Student: The target is a Streptomyces thioredoxin, a thiol reductase: MAVTAITSLDHFREVIEGSTPALIGFWAAWNEPWRRMDPSFESVSNEEGSAKVAFYTVNLDDHQDIAQEAGTQVIPTLLLHKDGTRTDGVNGAHPDHLKRLVEEGSSL

The starting design is an 87-residue minibinder: NEDEEDDLGLSEDELLELIKERIFPKEIEKEKRRVVKNTVTLEEYNEFLERARKIFRKLIGPISKKKFRRLMSRLMKEELEEIEREQ

How does it sit?

Tutor: Every structure and outcome here is predicted, and none is measured. Binder Val35, Val40, Tyr45 and Met76 gather around target Trp30. Binder Val40 and Leu42 form backbone hydrogen bonds with target Ile75 and Gln73, respectively. From binder helix 4, Arg69 and Ser73 engage target Asp61, while Glu81 and Glu84 form salt bridges with target Arg35.

Student: What does p.Arg69Lys/p.Lys77Glu do in the binder's helix 4?

Tutor: It scores below the start. Arg69 offers a salt bridge to target Asp61, and Lys77 rests against target Ala29. Shortening one side chain and reversing the other's charge may disturb these contacts, but the variant has no reliable pose.

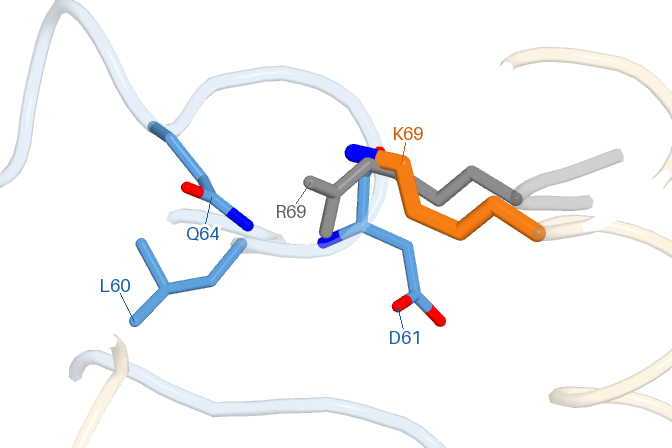
The p.Arg69Lys edit, old side chain gray and new orange, with target Leu60, Asp61 and Gln64 in blue. The close-ups each come from a single predicted structure, whose polar contacts are dashed; some don't hold up in repeat predictions, and the text doesn't count them.

Student: And p.Ser73Leu/p.Glu84Gln?

Tutor: The calculation disfavors it, leaving its placement uncertain. Leucine cannot replace serine's hydrogen bond to target Asp61. Glutamine would relieve repulsion near target Glu32, but forfeit the salt bridge to target Arg35.

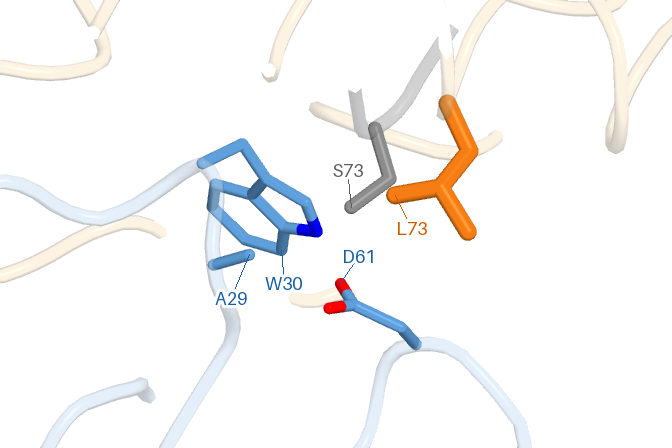
The p.Ser73Leu edit with target Ala29, Trp30 and Asp61.

Student: What about p.Ser73Pro/p.Glu79Met?

Tutor: The modelled interface improves, making this the running best. Pro73 lies against target Asp61 instead of hydrogen bonding to it, and neither residue at 79 holds a target contact. Binder Arg69 loses its contacts, but binder Val35 and Lys37 gain backbone hydrogen bonds to target Glu32 and Asn31. That exchange may explain the gain, though neither edit is isolated.

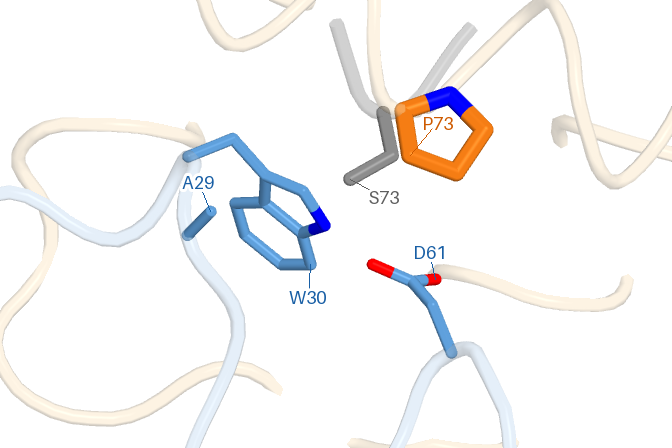
The p.Ser73Pro edit with target Ala29, Trp30 and Asp61.

Student: Building on that, how does p.Val36Ile/p.Tyr45Phe fare?

Tutor: It is predicted to diminish binding, and no dependable pose emerges. Val36 in helix 2 only grazes target Glu32 and Pro33, whereas Tyr45 in helix 3 hydrogen bonds to target Trp30 and Asp61. Losing its hydroxyl is a plausible cost.

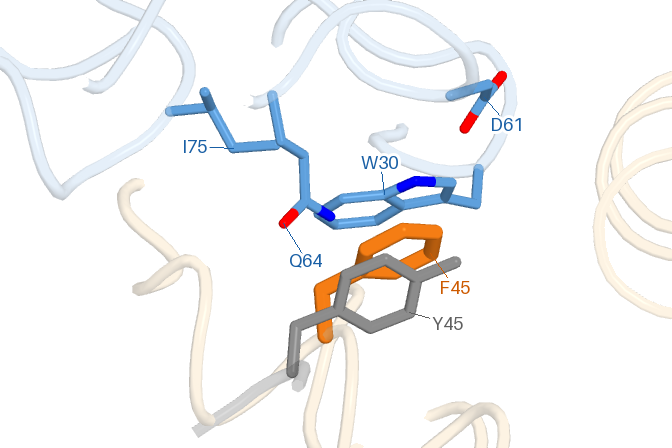
The p.Tyr45Phe edit with target Trp30, Asp61, Gln64 and Ile75.

Student: And p.Glu17Ala/p.Pro25Gly?

Tutor: This design scores below the running best and cannot be placed confidently. Neither Glu17 in helix 1 nor Pro25 in a loop steadily touches the target, so contacts do not explain the result.

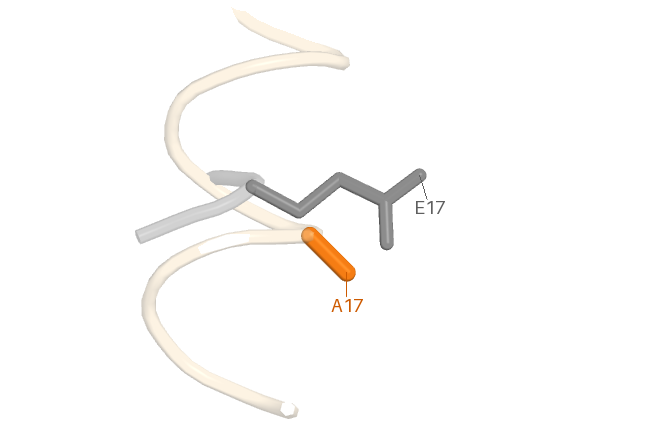
The p.Glu17Ala edit laid onto the earlier pose, with no target residue close enough to draw.

Student: What happens with p.Pro25Gly/p.Val36Ile?

Tutor: It is predicted to boost binding greatly, and both edits carry forward. Gly25 makes no steady contact, but the larger Ile36 reaches target Trp30 and hydrogen bonds to the backbone of target Glu32. Binder Lys37 gains a salt bridge to that glutamate, and binder Thr39 meets target Pro76, although binder Val35 loses its backbone bond. Each edit also appears in a disfavored pair, so context seems to matter.

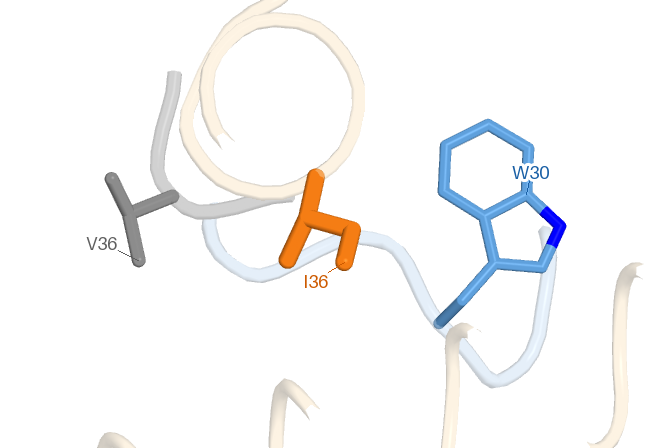
The p.Val36Ile edit beside target Trp30, with the old binder laid onto the new pose.

Student: How about p.Val35Ile/p.Tyr45Arg?

Tutor: The modelled interface deteriorates sharply. Both positions still touch target Trp30, and Arg45 forms a salt bridge with target Asp61. However, tyrosine's hydrogen bond to target Trp30 and contact with target Ile75 disappear, as does binder Lys37's salt bridge. Charge pairing appears insufficient compensation.

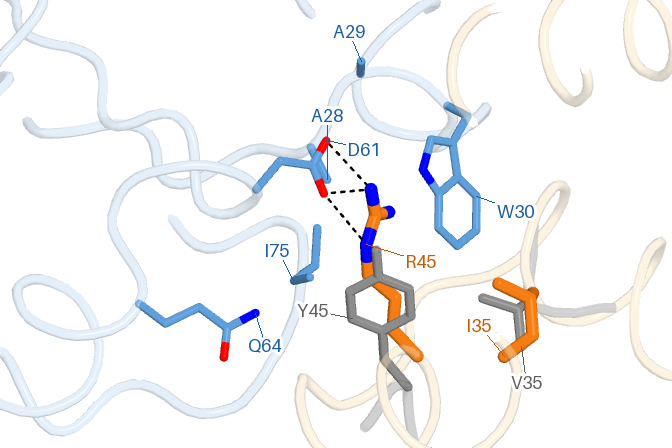
The p.Val35Ile/p.Tyr45Arg edits with target residues including Trp30, Asp61 and Ile75.

Student: And p.Val40Trp/p.Leu42Ser?

Tutor: It is strongly disfavored by the calculation, with no trustworthy pose. Val40 in the loop and Leu42 in helix 3 lie against target Ile75 while their backbones bond to the target. Tryptophan may crowd this segment, and serine offers little hydrophobic surface.

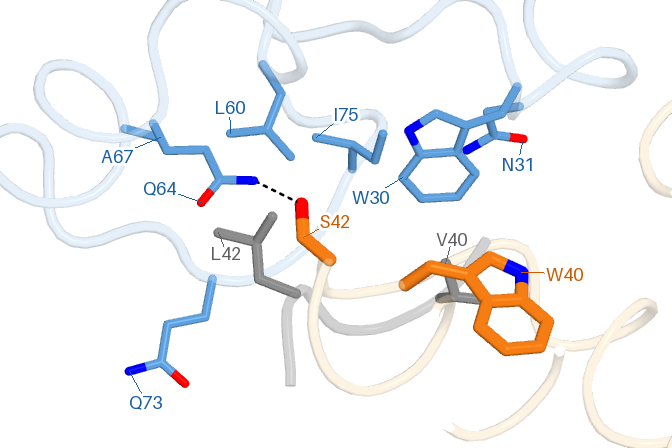
The p.Val40Trp/p.Leu42Ser edits with target residues including Trp30, Gln73 and Ile75.

Student: What does p.Tyr45Lys do?

Tutor: It scores far below the running best. Its placement is unresolved, but flexible lysine presumably cannot reproduce the ring's fit against target Trp30, Asp61 and Ile75, even with a charge that complements the aspartate.

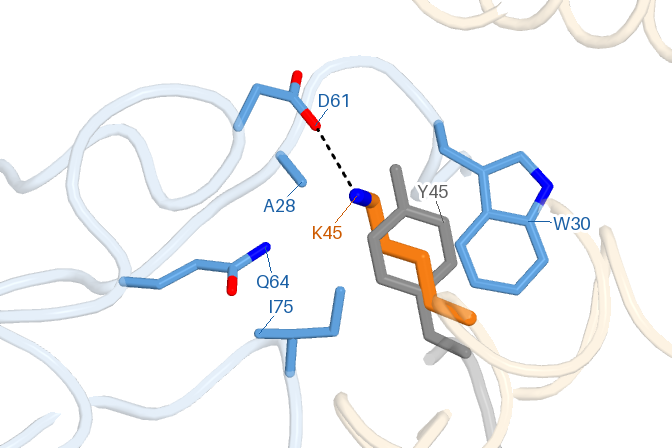
The p.Tyr45Lys edit with target residues including Trp30, Asp61 and Ile75.

Student: And p.Tyr45Trp/p.Met76Trp?

Tutor: This pair is predicted to diminish binding greatly. Both original side chains sit against target Trp30, where two bulky indoles may not fit. Without a reliable pose, that remains an inference.

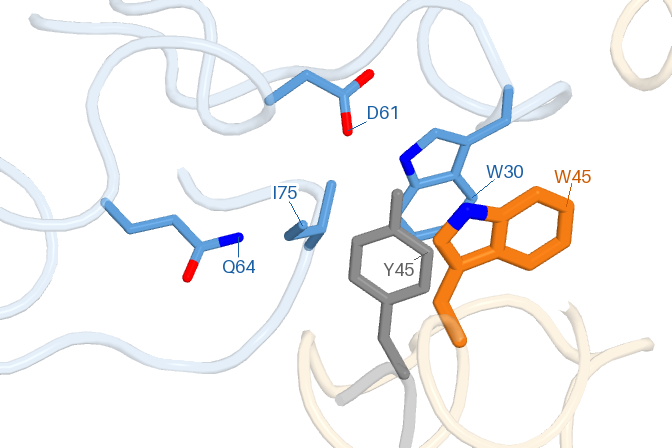
The p.Tyr45Trp edit with target Trp30, Asp61, Gln64 and Ile75.

Student: What comes of p.Lys37Arg/p.Thr39Ser?

Tutor: It scores about level with the running best, which stays. Arg37 preserves the positive charge and the salt bridge to target Glu32. In the loop, Thr39 rests on target Pro76 and Gly92, while the smaller Ser39 only brushes that patch, apparently at little net cost.

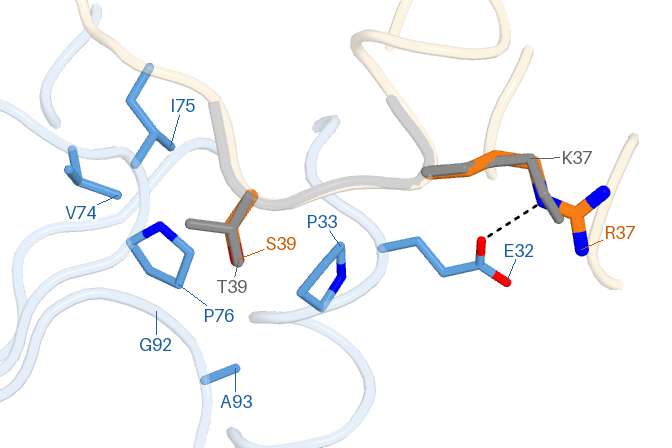
The p.Lys37Arg/p.Thr39Ser edits with target residues including Glu32, Pro76 and Gly92.

Student: How does p.Val40Tyr fare?

Tutor: The calculation heavily disfavors it and settles on no convincing pose. Compact valine fits against target Ile75 beside a backbone hydrogen bond. Together with the Trp40 design, this suggests little room for an aromatic ring.

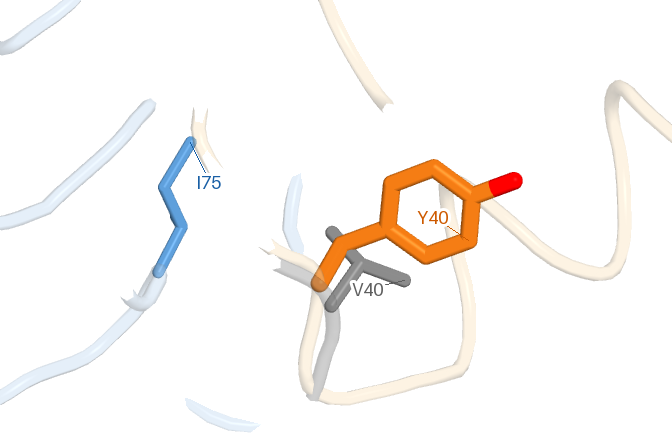
The p.Val40Tyr edit with target Ile75.

Student: And p.Ile36Val/p.Tyr45Phe?

Tutor: The modelled interface deteriorates markedly. Val36 gives up the contact with target Trp30 and the backbone bond to target Glu32. Phe45 still touches target Trp30, but lacks tyrosine's hydrogen bonds and its contacts with target Asp61 and Ile75. Either edit could contribute.

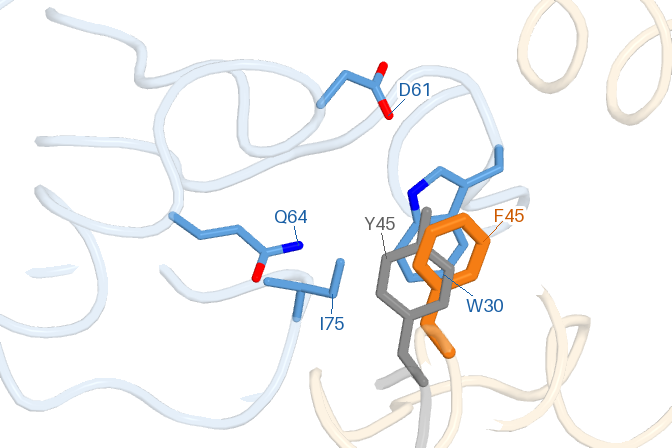
The p.Tyr45Phe edit with target Trp30, Asp61, Gln64 and Ile75.

Student: What about p.Met76Val/p.Ile83Arg in helix 4?

Tutor: That design scores far below the running best. Val76 keeps contact with target Trp30 and adds target Ala29, while Arg83 loses isoleucine's faint touch on target Glu32. The binder shifts, breaking the bonds from its Ile36 and Lys37 to that glutamate. Shorter, branched valine may reseat the helix, but its effect is not isolated.

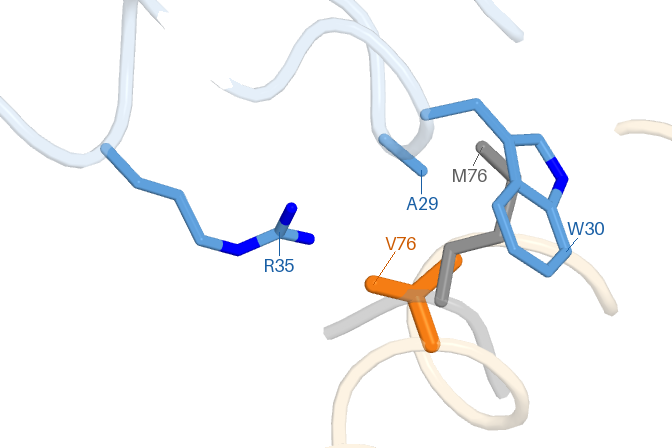
The p.Met76Val edit with target Ala29, Trp30 and Arg35, the old binder laid onto the new pose.

Student: And p.Met79Glu?

Tutor: It is favored by the calculation and becomes the running best, restoring the starting residue. Neither side chain steadily contacts the target, and binder Ile36 loses its contact with target Trp30, so the interface offers no explanation. Glutamate may simply suit this helix position better.

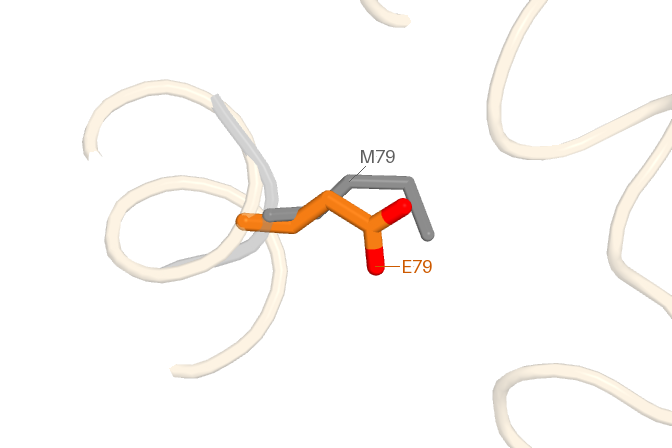
The p.Met79Glu edit, with no target residue close enough to draw.

Student: What does p.Ile19Val do?

Tutor: It is predicted to diminish binding substantially. This helix 1 position has no steady target contact before or after, yet binder Lys37 loses its salt bridge to target Glu32. A smaller side chain might alter the binder's internal packing.

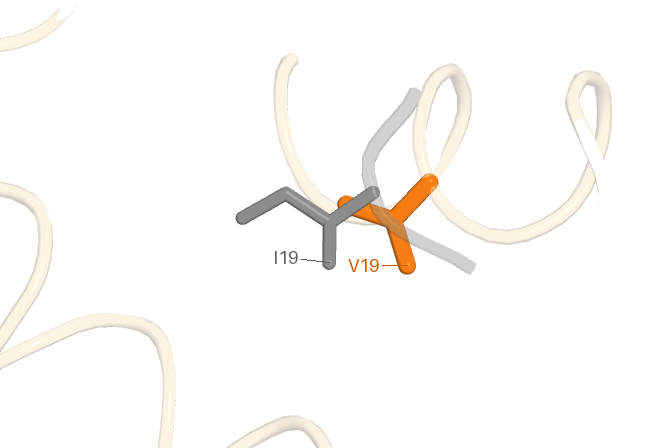
The p.Ile19Val edit, the old binder laid onto the new pose, with no target residue close enough to draw.

Student: And p.Tyr45Ala/p.Leu80Gln?

Tutor: It scores far below the running best and lacks a credible pose. Alanine removes Tyr45's ring and hydroxyl, while polar glutamine replaces a helix 4 leucine lying against target Trp30, Glu32 and Arg35. Both probably weaken the packing around that tryptophan.

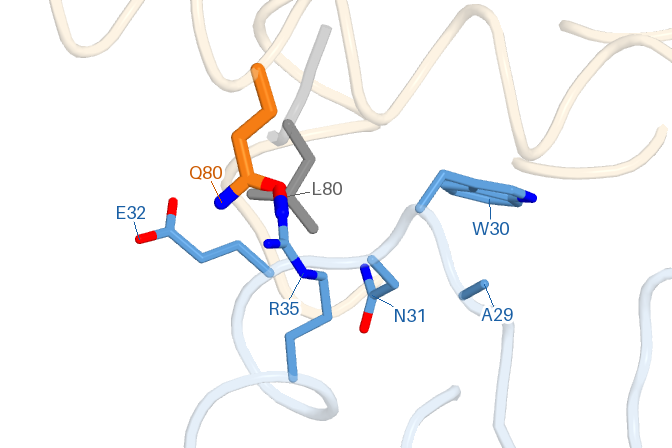
The p.Leu80Gln edit with target residues including Trp30, Glu32 and Arg35.

Student: Which design is best overall?

Tutor: The one carrying p.Pro25Gly/p.Val36Ile/p.Ser73Pro, which scores far above the start and has a confidently modelled interface: NEDEEDDLGLSEDELLELIKERIFGKEIEKEKRRVIKNTVTLEEYNEFLERARKIFRKLIGPISKKKFRRLMPRLMKEELEEIEREQ

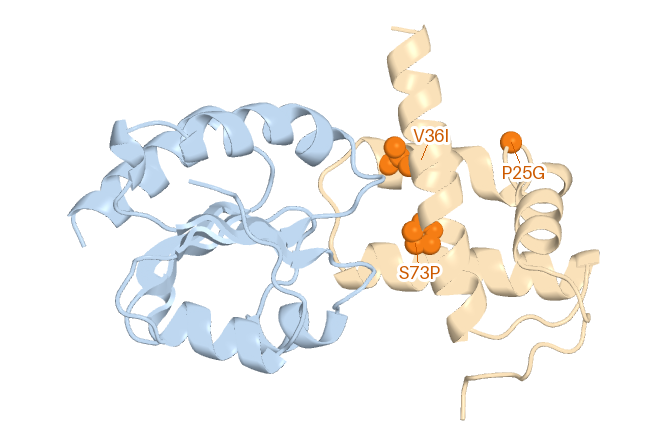
The final complex, target pale blue and binder pale orange, with side chains that differ from the start as orange spheres.

Student: So what does this target want from a binder?

Tutor: The predictions favor hydrophobic packing around target Trp30, supplied by binder Val35, Tyr45, Met76 and Leu80. Tyrosine at 45 combines a ring with hydrogen bonds to target Trp30 and Asp61. Every design replacing it scores lower, although only lysine is tried alone. Compact Val40 and hydrophobic Leu42 hold the binder's backbone against target Ile75 and Gln73.

Around that core, the favored design has Ile36 and a positive residue at 37 engaging target Glu32, Pro73 against target Asp61, and glutamates at 81 and 84 facing target Arg35. Gly25, Ile36 and Pro73 all enter through paired edits, so their separate contributions are uncertain.

The predictions argue against aromatic bulk at binder position 40, against trading Tyr45 for a charge and, more tentatively, against resizing Met76 or making Leu80 polar. They also favor keeping binder Ile19 and Glu79, which matter even without a steady target contact.